User: The target is a HicA family addiction module toxin from Massilia, possibly just one domain of it.

Target sequence: MPRRRVDVEKGLLKKGFRRREGDHHYYNYFNTQGKKTAVFTKTSHSHTEISASVISLMAKQCKLSRQTFDMLVDCPLSQQEYETLLILGGHVSPVTPGE

Starting nanobody, numbered sequentially along the chain: QVQLQESGGGLVMTGGSLRLSCAVSGRGFRLIGAAWFRQAPGKEREFVSGMNADTGGTYSADSVKDRFTISRDKTKNTVYLQMNSLKPEDTAVYYCAATVLVYDSSGRSPRLKFYWGQGTQVTVSS

The predicted pose of the binder on its target:
Amino acid sequence: MPRRRVDVEKGLLKKGFRRREGDHHYYNYFNTQGKKTAVFTKTSHSHTEISASVISLMAKQCKLSRQTFDMLVDCPLSQQEYETLLILGGHVSPVTPGE
Amino acid sequence: QVQLQESGGGLVMTGGSLRLSCAVSGRGFRLIGAAWFRQAPGKEREFVSGMNADTGGTYSADSVKDRFTISRDKTKNTVYLQMNSLKPEDTAVYYCAATVLVYDSSGRSPRLKFYWGQGTQVTVSS
């Protein structure tokens, strides 16, 4: 299923991703402590919809299956819940208890 | 609800091997990902190796990439770390961590929950 680009982008912005402009709209993940990580995805400047195949690529870049990516974008998957998967892949360091 | 129990630690000579196990138990859950971390005295807990069952991906720290292998037994909800060619620098408490999808009786959407194990000591002697 294709999706509207703005809906996907808005979902990412709510979940710790921050937009940066380049040859694409880049979305870099900042962890729950506000630190930039190496996790990112991107969207095209020119299309109003994102094809199903491109959404699947974006999900992979976010270290998720397509199904879980849709939960991230739409809810109910929170940023904190998403971060647990990134921690298990070594993409983000776990938060030390008590800070 | 969900509990993680590590086993398989111990004392081993340089060059030896150990296989760590992490049994994930409970009801109403599905394992989504698991990883091993380790912590030496006076140091921060560091990532060793992990798997993301949502994508099928596995990952390892550069320092262990050729020596340690993560795997799982889907029928037992058990995650393993095969550690080969052990060095004194591998001495640490090893922790299992897991993310699970938890279902409840309220009819709400399932949630991702993150759990740590209690740790198991690995000591590699010269």
């Amino acid at each position: 299923m294709p999706r509207r680009r703005v809906d996907v982008e808005k979902g990412l912005l709510k979940k710790g991703f921050r937009r940066r402009e380049g040859d694409h709209h880049y979305y870099n993940y900042f962890n729950t402590q506000g630190k930039k990580t190496a996790v990112f995805t991107k969207t095209s400047h020119s299309h109003t919809e994102i094809s199903a195949s491109v959404i699947s690529l974006m999900a992979k870049q976010c270290k998720l299956s397509r199904q879980t990516f849709d939960m991230l974008v739409d809810c109910p998957l929170s940023q904190q819940e998403y971060e647990t998967l990134l921690i298990l892949g070594g993409h983000v360091s776990p938060v030390t208890p008590g800070e | 609800q969900v509990q993680l129990q590590e086993s398989g630690g111990g004392l081993v000579m340089t060059g030896g091997s150990l296989r760590l196990s992490c049994a994930v138990s409970g009801r109403g859950f599905r394992l989504i990902g698991a990883a091993w971390f380790r912590q030496a005295p006076g140091k921060e807990r560091e990532f060793v190796s992990g798997m993301n069952a949502d994508t099928g991906g596995t990952y390892s720290a550069d320092s262990v990439k050729d020596r340690f292998t993560i795997s799982r037994d889907k029928t037992k909800n058990t995650v393993y770390l095969q550690m080969n060619s052990l060095k004194p620098e591998d001495t640490a408490v090893y922790y299992c961590a897991a993310t699970v999808l938890v279902y409840d009786s309220s009819g709400r959407s399932p949630r991702l929950k993150f759990y740590w194990g209690q740790g198991t000591q690995v000591t590699v002697s010269s």

Model: All structures and binding effects discussed here are computed, and none is measured.

User: What does I32M do?

Model: It is predicted to improve binding, so this design becomes the parent. In CDR1, Ile32 only grazes the target's Leu85, while Met32 grazes Thr68 as well. A longer, flexible side chain may reach across this helical surface more easily, though such light contacts explain little.

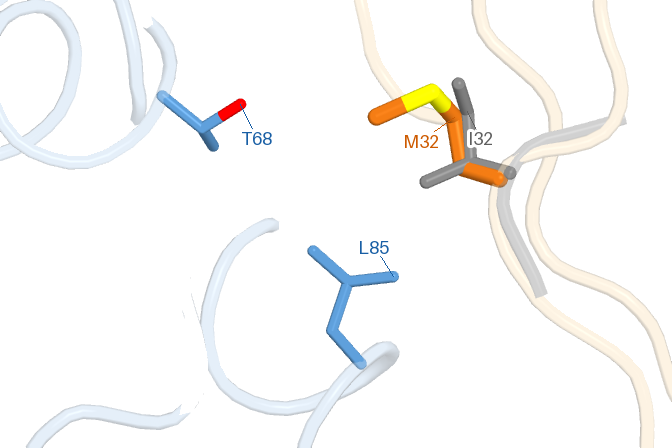
I32M near Thr68 and Leu85, with the old side chain gray, the new one orange and target residues blue. Only one of the repeated predictions is pictured each time, with dashes for its possible hydrogen bonds; the text counts only contacts that most of the models share.

User: And N52Y+A97I?

Model: The calculation strongly disfavors the pair, and no reliable binding pose emerges. In the parent, Asn52 of CDR2 hydrogen-bonds to the target's Lys63 backbone, and Ala97 of CDR3 brushes its Leu88. Both replacements add bulk, so either could crowd the interface.

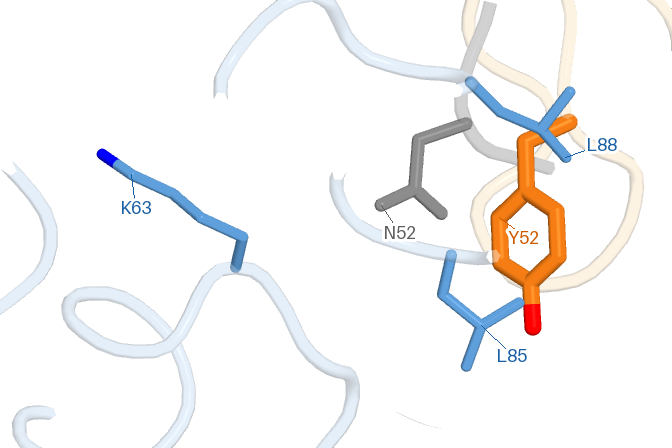
N52Y with the target's Lys63, Leu85 and Leu88.

User: How does T99R fare?

Model: The modelled interface deteriorates sharply. Thr99 in CDR3 hydrogen-bonds to the target's Thr84 and rests against Thr84 and Leu85, whereas arginine only skims these and Glu81. The binder's Arg111 also loses its salt bridge to Glu81. A long, charged side chain seems a poor fit so close to this helix.

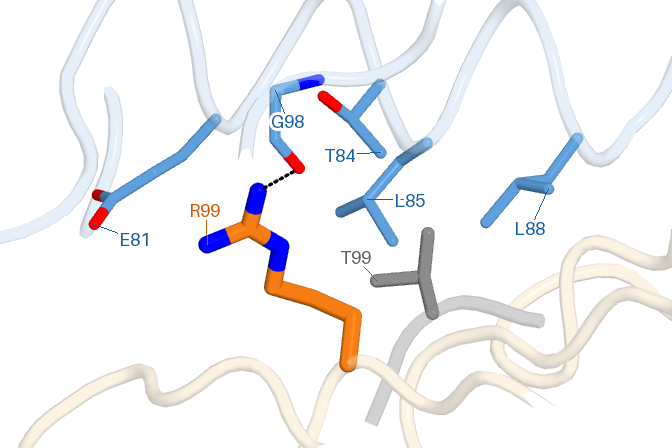
T99R with the target's Glu81, Thr84, Leu85 and Leu88.

User: What about G33A+Y59K?

Model: This design is favored by the calculation and becomes the parent. Gly33 in CDR1 hardly reaches the target's Leu85 and Leu88, but alanine's methyl group packs against both. In CDR2, Lys59 lies against the target's Gly90, where tyrosine covered Gly89 and His91. The binder's Met32 settles onto Thr68 and Leu85, and its Phe37 moves from Ile87 and Pro94 to Leu88. Snugger hydrophobic packing is a plausible cause, but the two replacements' contributions cannot be separated.

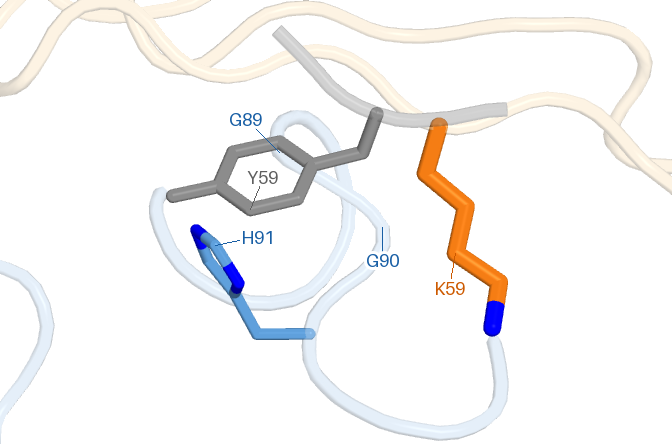
Y59K with the target's Gly89, Gly90 and His91.

User: What happens with G50D+M51A?

Model: It is predicted to be highly damaging, leaving no dependable pose. Both CDR2 positions lightly touch the target's Leu88 and Gly89 in the parent. Aspartate may force a charge against that nonpolar patch, while losing methionine may weaken the loop's support.

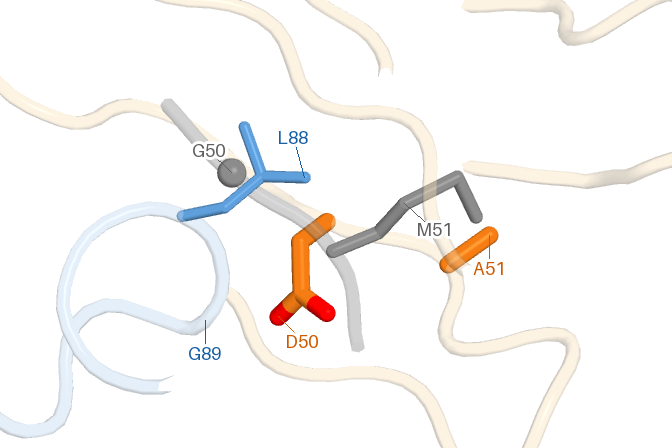
G50D+M51A with the target's Leu88 and Gly89.

User: And A33T+K59L?

Model: The calculation strongly disfavors it and cannot place the binder with confidence. Branched, polar threonine may not fit where Ala33 meets the target's Leu85 and Leu88. Leucine also removes the charge from Lys59, beside the target's Gly90, so the cause is ambiguous.

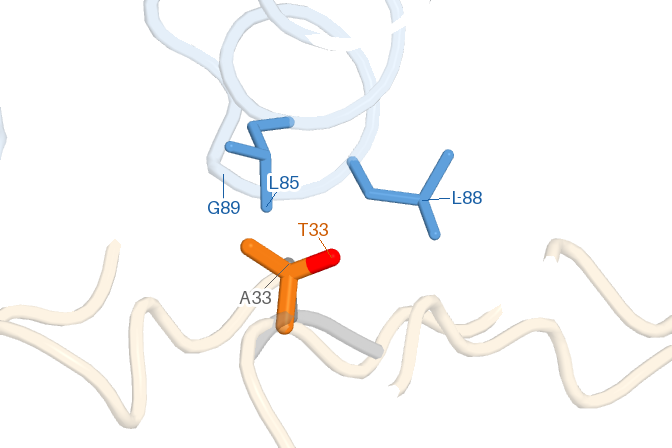
A33T with the target's Leu85, Leu88 and Gly89.

User: What is the effect of N52L+F114E?

Model: It is predicted to impair binding. Leu52 touches the target's Lys63 and Gly89, but cannot make asparagine's hydrogen bonds to the Lys63 backbone and His91. In CDR3, Phe114 spans the target's Thr84, Leu88 and Pro97 through Glu99, while glutamate keeps only Thr84. Either the lost bonds or the new charge could be responsible.

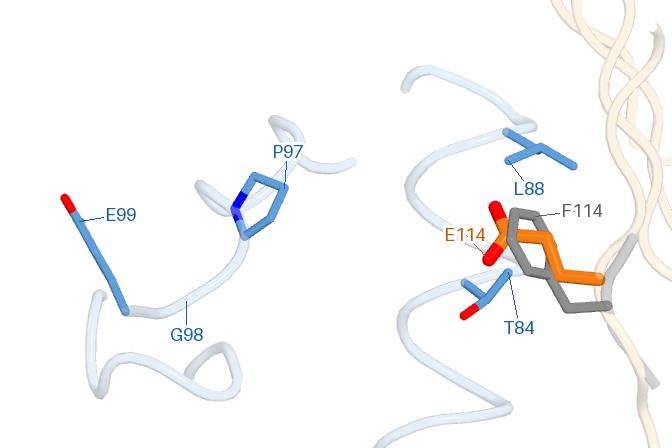
F114E with the target's Thr84, Leu88, Pro97, Gly98 and Glu99.

User: How about D54F?

Model: This replacement alone is predicted to be severely damaging, and no trustworthy pose remains. Asp54 in CDR2 hydrogen-bonds to the target's Ser65, through both backbone and side chain, and to Thr68. A carboxylate suits this cluster of donors near the start of a helix, and a phenyl ring can replace none of those bonds.

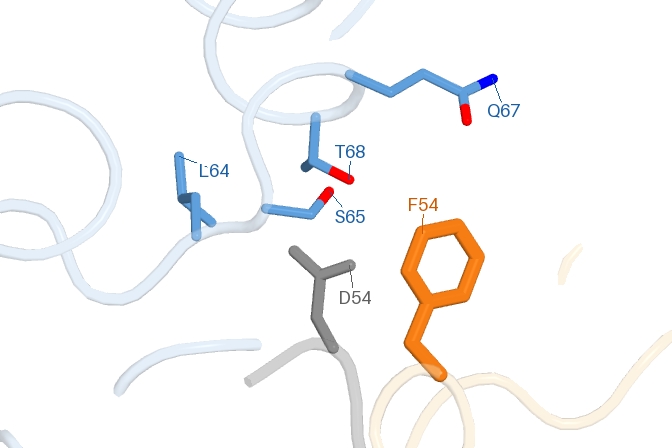
D54F with the target's Leu64, Ser65, Gln67 and Thr68.

User: What does A33L+Y103K do?

Model: The modelled interface deteriorates badly, with no convincing pose. Tyr103 in CDR3 only brushes the target's Gln67, whereas Ala33 sits directly against its Leu85 and Leu88. Together with the threonine result, this suggests little room at position 33, although neither replacement appears alone.

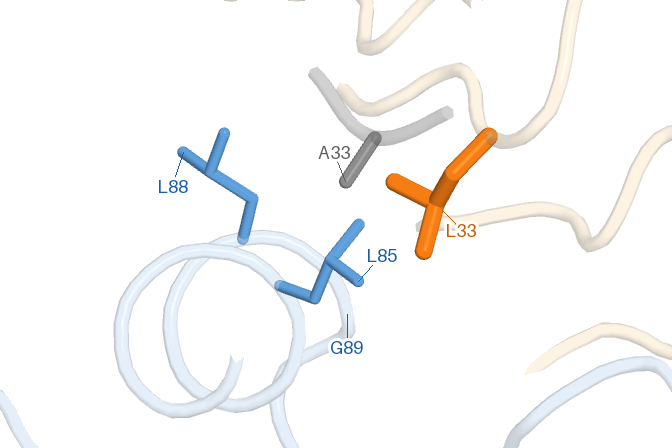
A33L with the target's Leu85, Leu88 and Gly89.

User: And M51F+N52Y?

Model: It is strongly disfavored by the calculation. Phe51 grazes only the target's Leu88, where methionine also grazed Gly89. Tyr52 gives up asparagine's bonds to the target's Lys63 and His91, instead bonding to the Leu85 backbone and leaning on Leu85, Gly89 and His91. The binder's Met32 loses its packing, so the larger rings may gain contacts by disturbing the surrounding fit.

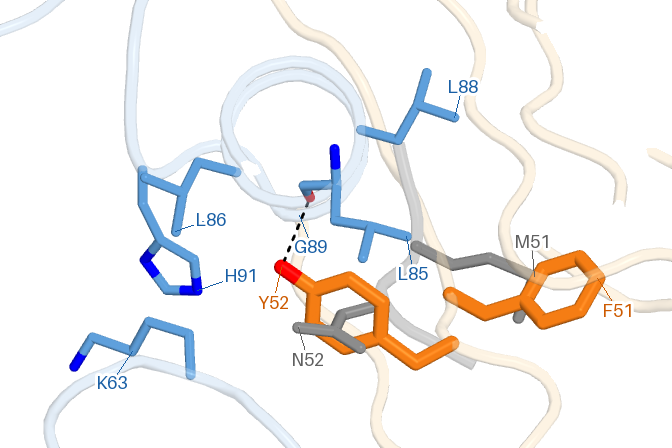
M51F+N52Y with the target's Lys63, Leu85, Leu88, Gly89 and His91.

User: How does G57T+L112F compare?

Model: It is predicted to be advantageous, and both replacements enter the parent. In CDR3, Leu112 packs against the target's Leu77 and Glu81, and phenylalanine extends this to Met71 and Pro76. In CDR2, Thr57 grazes the target's His91, where glycine had no lasting contact. The binder's Arg30 gains a hydrogen bond to Gln67, though its Met32 leaves Leu85. An aromatic ring covering more hydrophobic surface is a likely explanation, but Thr57 may contribute.

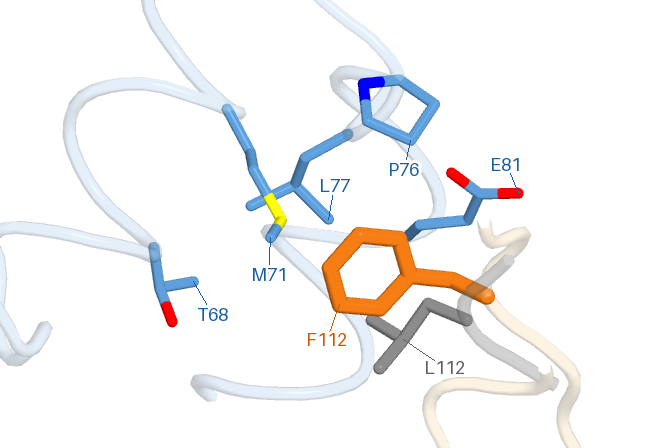
L112F with the target's Met71, Pro76, Leu77 and Glu81.

User: What about N52W+F114M?

Model: The pair is predicted to impair binding greatly. Trp52 lies against the target's Lys63, Leu85 and Gly89 without either of asparagine's hydrogen bonds. Met114 keeps the target's Thr84 and Leu88 but loses Pro97, and the binder's Arg30, Met32 and Ala33 each lose a contact. Every design replacing Asn52 so far is disfavored, which points to its polar bonds, though each carries a second replacement.

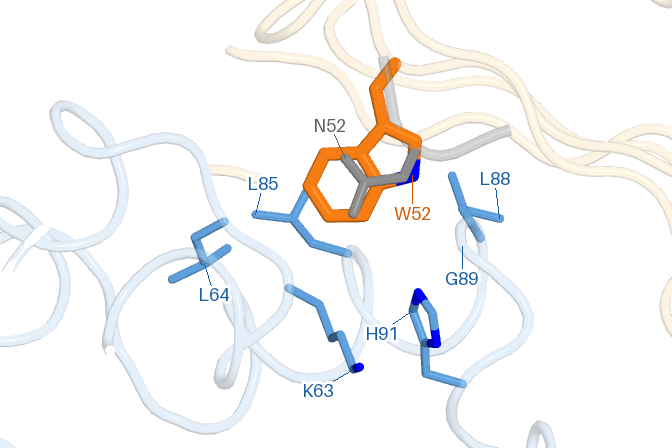
N52W with the target's Lys63, Leu85, Gly89 and His91.

User: What happens with A35R?

Model: The modelled interface deteriorates greatly. Like Ala35 in CDR1, arginine contacts the target's Leu88, but the binder shifts. Its Ala33 loses Leu85 and Leu88, and its framework Phe37 loses Leu88. The site probably cannot accommodate a large, charged side chain, and the new contacts elsewhere do not compensate.

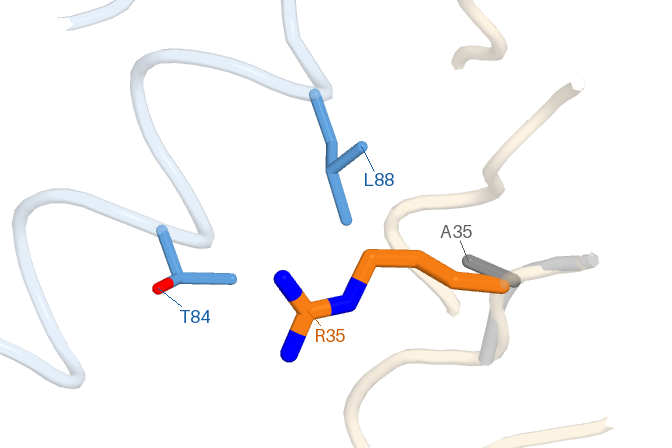
A35R with the target's Thr84 and Leu88, the old binder overlaid on the new pose.

User: And P110T+F114S?

Model: It is predicted to be tolerated, without clear gain, so the parent stays. At position 110 in CDR3, proline and threonine both just brush the target's Pro76. Ser114 trades packing on the target's Thr84, Leu88 and Pro97 for a hydrogen bond to Glu81. The ring at 114 thus looks dispensable here, which casts more suspicion on the Asn52 replacements in the earlier pairs.

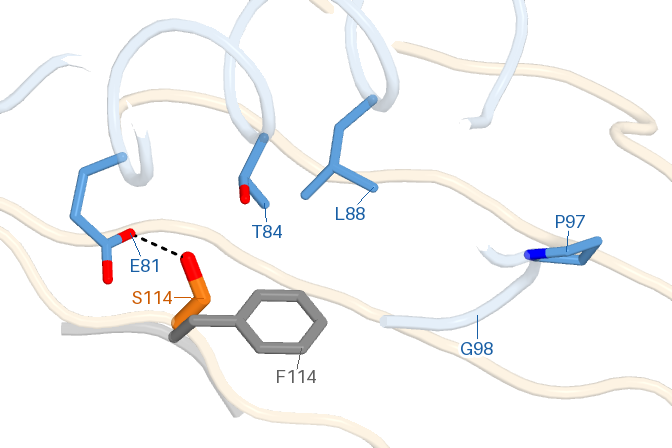
F114S with the target's Glu81, Thr84, Leu88 and Pro97.

User: What does T55V do?

Model: Predicted binding is essentially unchanged, and the parent keeps threonine. Thr55 in CDR2 rests on the target's Lys63 and Leu64, while similarly shaped valine retains Leu64. The hydroxyl appears to matter little.

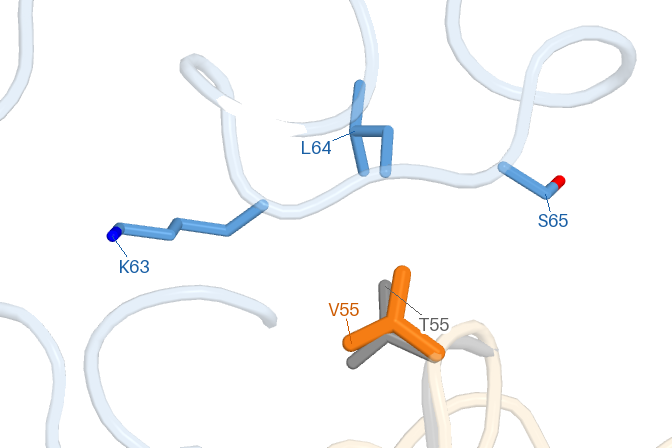
T55V with the target's Lys63, Leu64 and Ser65.

User: How does D54N+L101V fare?

Model: The calculation strongly disfavors it. Asn54 keeps none of aspartate's bonds to the target's Ser65 and Thr68, and the shorter Val101 in CDR3 loses leucine's contact with the target's Met71. The binder's Met51 also loses its backbone hydrogen bond to Leu88. The aspartate's charge may matter as well as its shape, but Val101 could share the blame.

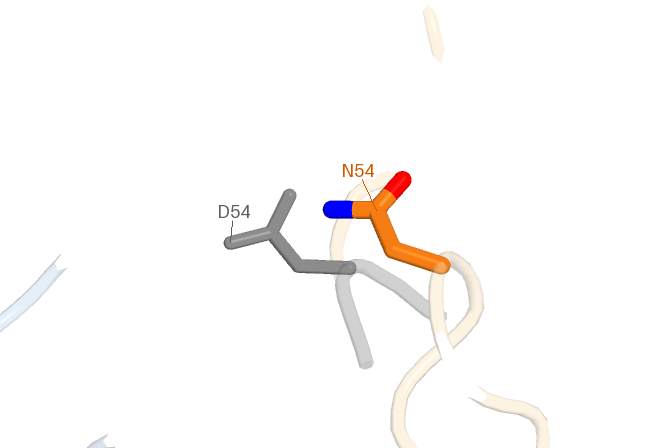
D54N with the old binder overlaid on the new pose and no target residue near enough to draw.

User: Which design is best overall?

Model: The one carrying I32M+G33A+G57T+Y59K+L112F. It is predicted to bind far better than the starting nanobody, with a confidently modelled interface.

Its sequence is: QVQLQESGGGLVMTGGSLRLSCAVSGRGFRLMAAAWFRQAPGKEREFVSGMNADTGTTKSADSVKDRFTISRDKTKNTVYLQMNSLKPEDTAVYYCAATVLVYDSSGRSPRFKFYWGQGTQVTVSS

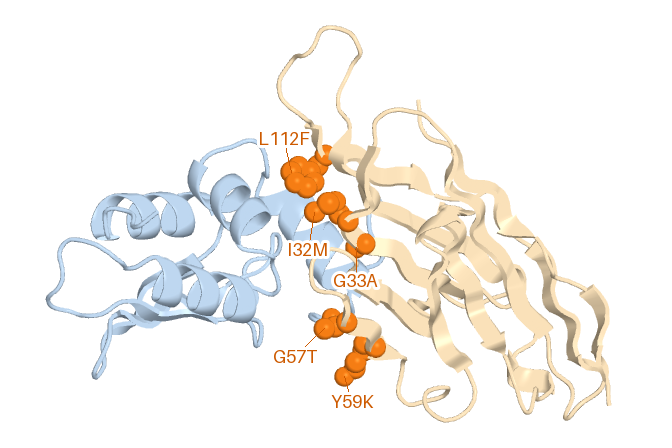
The final complex, with the target pale blue, the binder pale orange and side chains that differ from the start as orange spheres.

User: What does this target want from a binder?

Model: The predictions favor close, nonpolar packing around the target's Leu85 and Leu88, with small alanines at binder positions 33 and 35, supported by Phe37 and Thr99. Beside this patch they favor polar anchors: Asp54 for the target's Ser65 and Thr68, and probably Asn52 for its Lys63 backbone and His91.

Larger hydrophobic side chains appear to suit the target's Thr68, met by Met32, and its Met71, Pro76 and Leu77 patch, covered by Phe112 with Leu101 alongside. Thr57 and Lys59 belong to favored pairs, but their individual value is unknown. Binder positions 55, 110 and 114 allow some variation.

The clearest things to avoid are arginine at 35 or 99 and phenylalanine at 54. On evidence from paired replacements, the predictions also discourage enlarging Ala33, altering Gly50 and Met51, and trading Asn52's hydrogen bonds for bulk.